# Point mutations in a minibinder against a DUF6673 protein

The binding site on this DUF6673 domain-containing protein from Lachnospiraceae poses a problem of mixed chemistry. Its helices present aliphatic and aromatic side chains among many acidic and a few basic ones, so a binder has to cover nonpolar surface close to charges that are costly to remove from water.

Target sequence: MKVKLLGVTLNMNVEELANPDIAKKYEDGIARALIEIVDAGEETVGSEGIRKQCQAVIDTFEDMFGEEDTKKVLGERTNIFRCLDAFDEYVSLYSDVVTPAINERAEKYRRARLNER

Starting design, a 70-residue minibinder: SLYALDFLAYMLKTSTPGIVKKIVKELLSGLIHKLNEEDVEEIIEALEENGNKDSKKHVKEVRKKFKEKQ

Co-folded model of the target and the binder:
């Protein structure tokens, strides 16, 4: 199943988040981006602060999905609300998609063991 | 800005334990030195509302670090 953010289908399979190296990059990138967003709000006022906040999201997505897919999700013109909405969906990917897929497999294995008896 | 801290609090309240742990680690390494008491209390409230297995530990760490910088 492909990752989908703000209705845009990306060239990454959600199952790749089950890879521990990719999961680590995902979690680390989220934490760093959030801290950068808050830090930019504390240090920089006006449009430059907003630009730095958007850039934190852009950098995180480019690292994970590449430049082309990031532009499809976030658009040609930088928009802080679109960036935050996309980031919110991105943070939810693991709990919304990966965790249920793991639980389905665990339930299958548990049922197979119980039925074997 | 005001929305940025609210967004961080929202993420702390709603994220998985693994993500919350990494956010707290990054917070404690730097950003916390720039926060006032009101900001720190909002963060603590969000951690408590999340209520995952590590939340009480995270709250203690944040409170301790904030006191130490004072």
């Amino acid at each position: 199943m492909k990752v989908k953010l703000l209705g845009v289908t990306l060239n990454m399979n959600v199952e790749e988040l089950a890879n521990p190296d990719i999961a680590k990059k995902y979690e680390d990138g989220i934490a760093r981006a959030l801290i950068e967003i808050v830090d930019a709000g504390e240090e920089t006022v006006g449009s430059e602060g907003i630009r730095k906040q958007c850039q934190a999201v852009i950098d995180t997505f480019e690292d994970m999905f590449g430049e082309e897919d990031t532009k499809k999700v976030l658009g040609e013109r930088t928009n802080i609300f679109r960036c935050l909405d996309a980031f919110d969906e991105y943070v939810s990917l693991y709990s919304d998609v990966v965790t249920p897929a793991i639980n389905e497999r665990a339930e299958k294995y548990r049922r197979a063991r119980l039925n074997e008896r | 800005s005001l929305y940025a801290l609210d967004f961080l609090a929202y993420m702390l309240k709603t994220s998985t334990p693994g993500i919350v742990k990494k956010i707290v680690k990054e917070l404690l390494s730097g950003l916390i030195h720039k926060l006032n008491e009101e900001d720190v209390e909002e963060i603590i409230e969000a951690l408590e509302e999340n209520g995952n297995k590590d939340s009480k530990k995270h709250v203690k760490e944040v409170r301790k670090k904030f006191k130490e910088k004072q």

All structures and changes in binding were computed from modelled interfaces, not measured.

## M11A

The M11A variant was predicted to underperform the starting design by a wide margin. In the binder's first helix, M11 had rested against target L34, D88 and V91. With alanine, the binder could not be placed reliably on the target, perhaps because a methyl group left too much of this space empty. Methionine was retained.

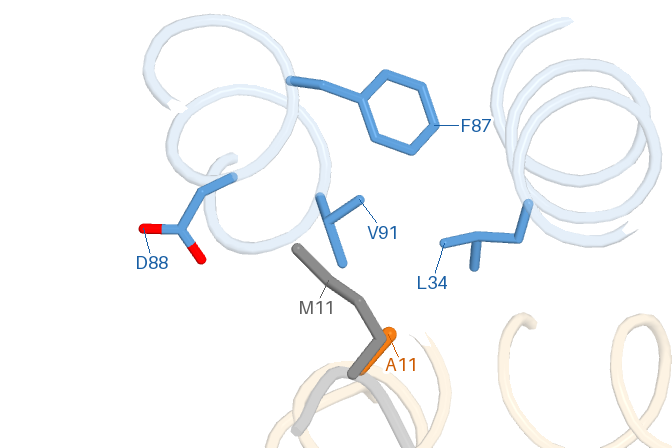
M11A beside target L34, F87, D88 and V91, with the old side chain in gray, the new one in orange and target residues in blue. Only one of the repeated predictions is pictured each time, with dashes for its possible hydrogen bonds; the text counts only contacts that most of the models share.

## M11I

Given M11I, the binder was expected to bind better than the starting design. Isoleucine kept the contacts with target L34 and V91 and gave up the one with D88. Its compact, less flexible side chain may have supplied the nonpolar bulk that alanine lacked without crowding the carboxylate. This variant became the best design so far, and M11I was carried forward.

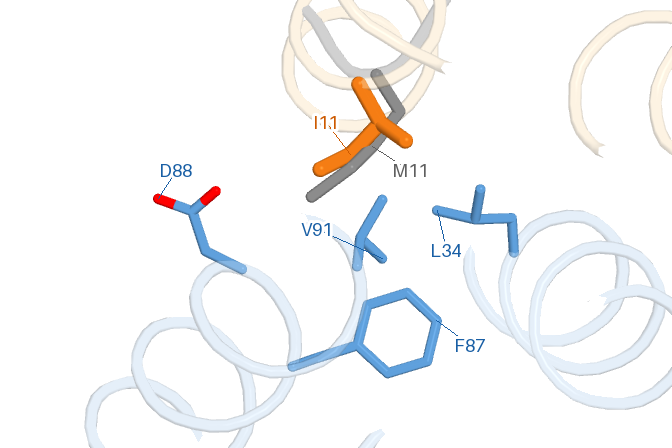
M11I with target L34, F87, D88 and V91.

## Y10D

Between the Y10D variant and the best design so far, the better predicted binder was the latter. Y10, in the first helix, had lain against target D88 and hydrogen-bonded to it, whereas aspartate made no lasting contact. Binder F7 gained a contact with target D88, and binder I11 with target F87, but these apparently did not offset losing the hydrogen bond and placing one acid near another. Tyrosine stayed.

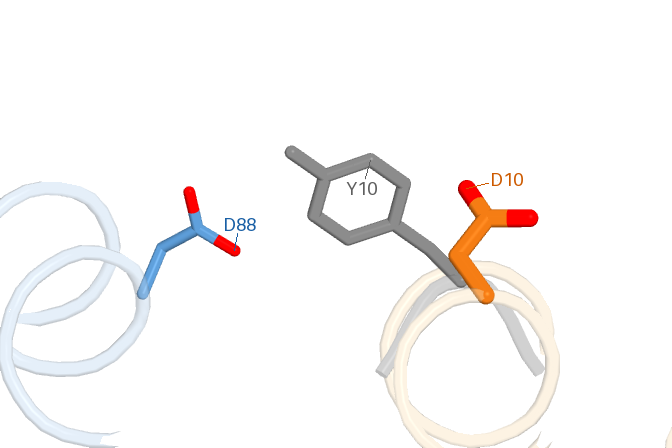
Y10D with target D88.

## L35A

Predicted binding of the L35A variant fell far below that of the best design so far, and the mutation was discarded. Binder L35, a loop residue, had only grazed target E42, and alanine made no persistent contact. Elsewhere, binder Y3, L8 and I19 lost contact with target I80, L34 and Y26, respectively. The local contact did not explain so large an effect; leucine may have supported the binder's own fold.

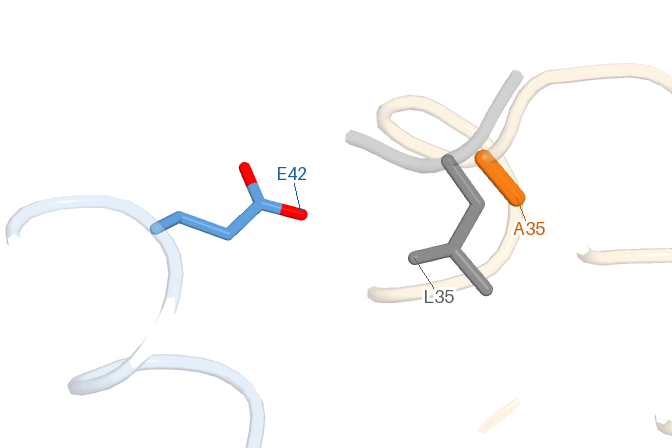
L35A with target E42.

## F7M

With F7M, the binder was expected to bind far worse than the best design so far. F7, in the first helix, had sat against target L34, L84 and F87. Methionine reached both leucines but not F87, and binder Y10 lost its hydrogen bond and packing with target D88. This patch seemed to need the shape of a ring as well as hydrophobicity, and F7 was retained.

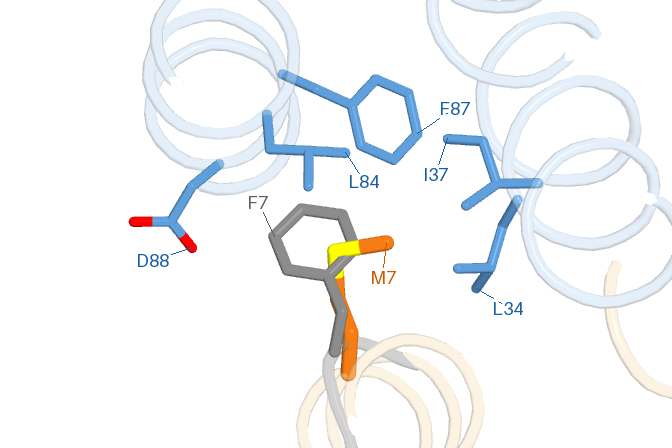
F7M with target L34, I37, L84, F87 and D88.

## S15F

Of the S15F variant and the best design so far, the latter was by far the better predicted binder. S15, in a binder loop, had only brushed target V91, and with phenylalanine no dependable bound arrangement emerged. The ring may have been too large for the space or may have distorted the loop. Serine was kept.

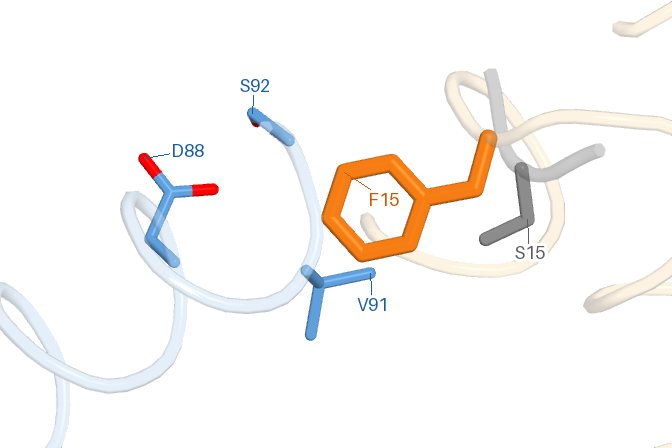
S15F with target D88, V91 and S92.

## G18S

The G18S variant roughly matched the best design so far in predicted binding. G18, in the second helix, had scarcely reached target E27. Serine formed a hydrogen bond to it, while binder I19 lost contact with target Y26. The new bond probably did little more than replace bonds to water, and the mutation was not adopted.

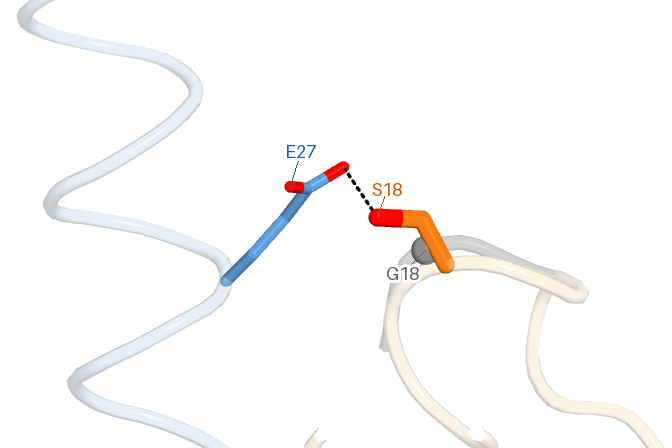
G18S with target E27.

## F7Q

A binder carrying F7Q was predicted to bind much more weakly than the best design so far. Glutamine held none of the ring's contacts with target L34, L84 and F87. The hydrogen bonds from binder S1 to target G41 and from binder Y3 to target Q53 also disappeared, suggesting that a polar amide at this nonpolar patch loosened the binder's N-terminal end. The mutation was discarded.

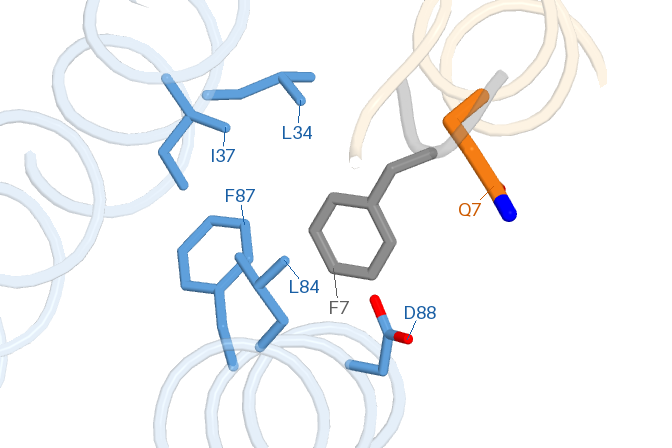
F7Q with target L34, I37, L84, F87 and D88.

## L31V

Neither the L31V variant nor the best design so far was clearly the better predicted binder. From a loop, binder L31 had touched target I35, V38 and D39, and the shorter valine lost V38. New contacts of binder E26 with target R32 and binder L27 with target I35 may have compensated. Leucine remained.

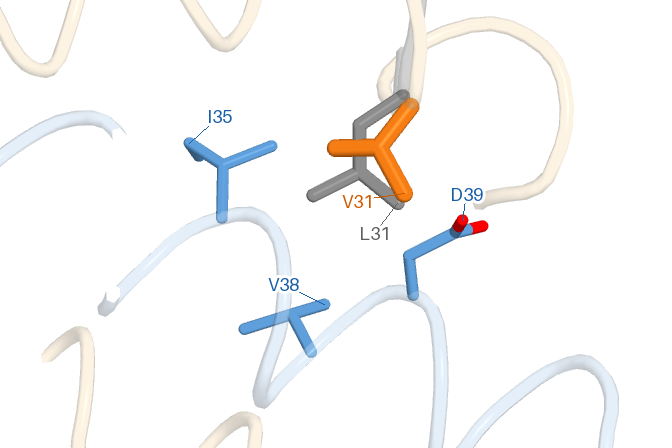
L31V with target I35, V38 and D39.

## E26V

In modelled binding, the E26V variant greatly underperformed the best design so far and was set aside. E26, in the second helix, had lain across target A31 and I35, but valine reached only I35. Target E27 also lost its contact with binder I19 and its salt bridge with binder K22. Valine, which is β-branched and less favorable in helices, may have both fallen short and shifted this helix.

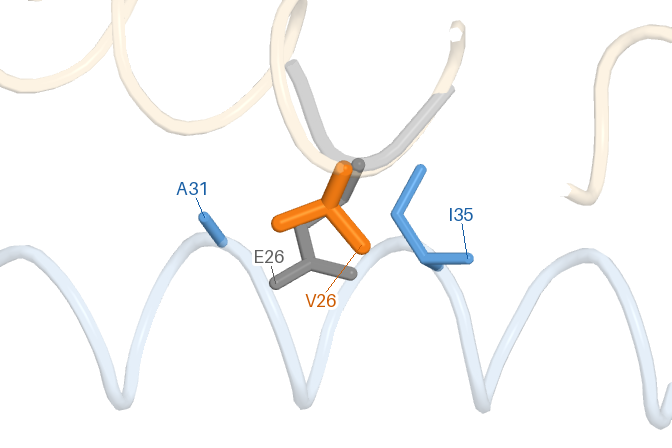
E26V with target A31 and I35.

## F7D

Given F7D, the binder was expected to bind far worse than the best design so far. Aspartate kept no stable contact, consistent with the cost of burying a charge against target L34, L84 and F87. Binder Y3 left target Q53 for target L34, I37 and F87, as though filling the vacancy, and binder S1 lost its backbone hydrogen bond. Phenylalanine again stayed.

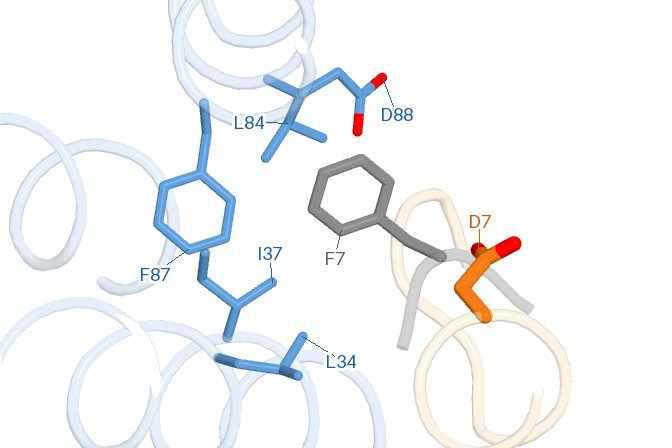
F7D with target L34, I37, L84, F87 and D88.

## A4V

Between the A4V variant and the best design so far, the prediction favored neither. Valine preserved this first-helix position's contacts with target I37 and V38 and added G41. However, binder S1 lost its hydrogen bond to that glycine, and binder Y3 lost contact with target I80. Gains and losses appeared to cancel, and alanine was retained.

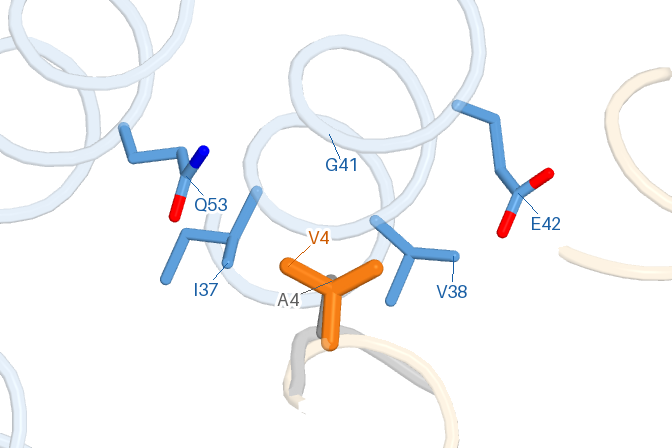
A4V with target I37, V38, G41, E42 and Q53.

## E42Q

Computed binding of the E42Q variant paralleled that of the best design so far. Binder position 42, in the third helix, had no sustained target contact as either glutamate or glutamine, which probably explained why its charge mattered little. The mutation was not carried forward.

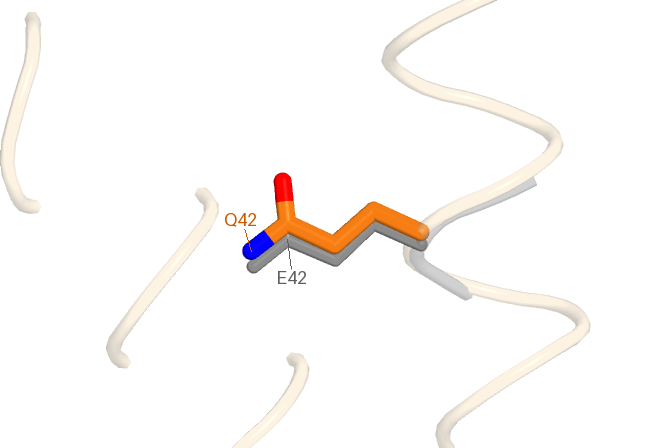
Binder mutation E42Q, with no target residue near enough to be drawn.

## S1N

With S1N, the binder was expected to bind about as well as the best design so far. Asparagine at the N-terminus added packing against target G41 and kept the hydrogen bond to it, while binder I19 lost target Y26. That bond joined two backbones, so it presumably depended little on the side chain. Serine remained.

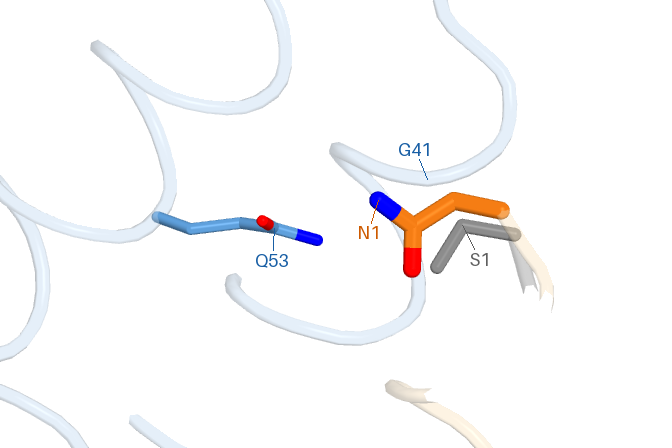
S1N with target G41 and Q53.

## L27W

Of the L27W variant and the best design so far, the latter was much the stronger predicted binder. L27, in the second helix, had made only glancing contact with target I35. Tryptophan packed against that residue, but binder A4 lost target V38 and binder K22 lost its salt bridge to target E27. The bulky indole may have pushed the binder out of position, and leucine was kept.

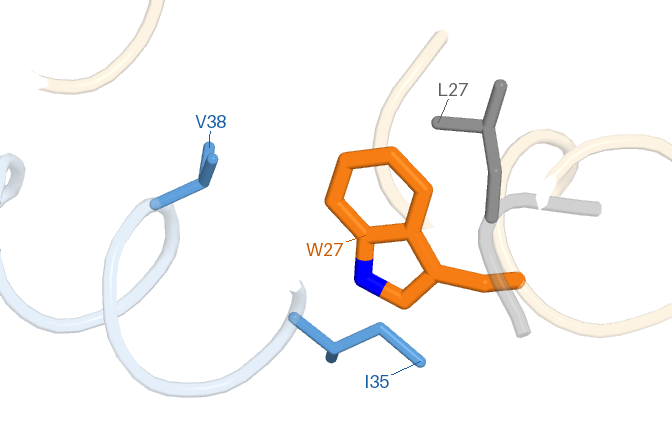
L27W with target I35 and V38.

## E26L

The E26L variant outperformed the best design so far in predicted binding and replaced it. Leucine preserved glutamate's contacts with target A31 and I35 and added R32, although binder I19 lost target Y26. Unlike valine, it left the salt bridge between binder K22 and target E27 intact. Position 26 therefore seemed to need reach and helix compatibility more than negative charge.

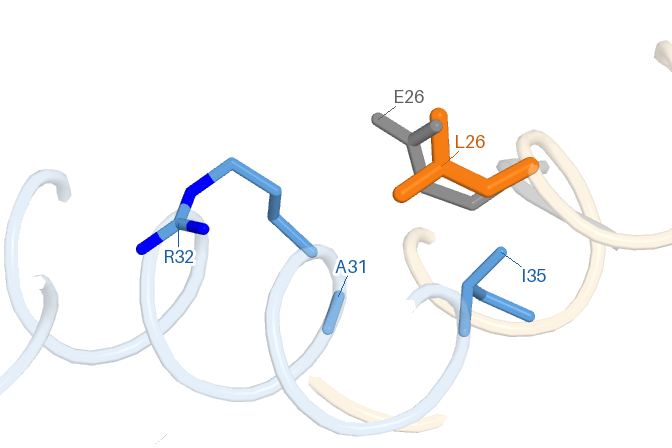
E26L with target A31, R32 and I35.

## M11I and E26L together

The best design overall carried M11I and E26L and was predicted to bind far better than the starting design, with a confidently modelled interface.

Final sequence: SLYALDFLAYILKTSTPGIVKKIVKLLLSGLIHKLNEEDVEEIIEALEENGNKDSKKHVKEVRKKFKEKQ

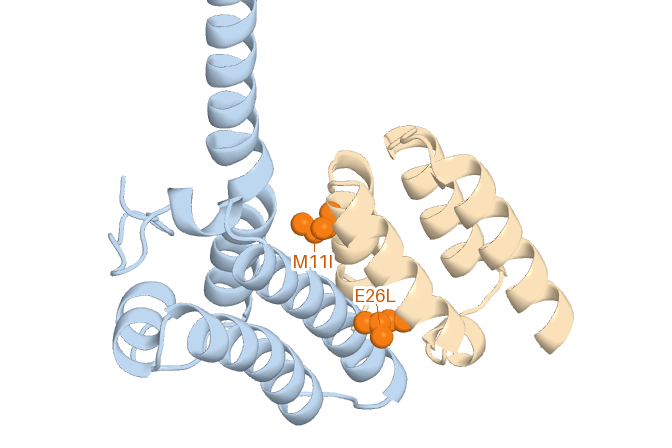
The final complex, with the target in pale blue, the binder in pale orange and the side chains changed by M11I and E26L as orange spheres.

## What the predictions favored

The predictions favored closely fitting nonpolar side chains on the binder's first two helices. Position 7 did best with phenylalanine against target L34, L84 and F87, position 11 with isoleucine against target L34 and V91, and position 26 with leucine across target A31, R32 and I35. Tyrosine was preferred to aspartate at position 10, beside target D88. Binder Y3, L8, I19 and I23 added packing, and binder K22 and K34 formed salt bridges with the surrounding acids, although none of these was mutated.

The predictions disfavored flexible, polar or charged replacements at binder position 7, short side chains at 11, 26 and 35, and large aromatics at 15 and 27. Light contact with the target thus did not make a position safe to change. Modest substitutions at binder positions 1, 4, 18, 31 and 42 were tolerated but brought no clear gain. Both predicted improvements came from placing a medium-sized aliphatic side chain where the binder already packed against the target.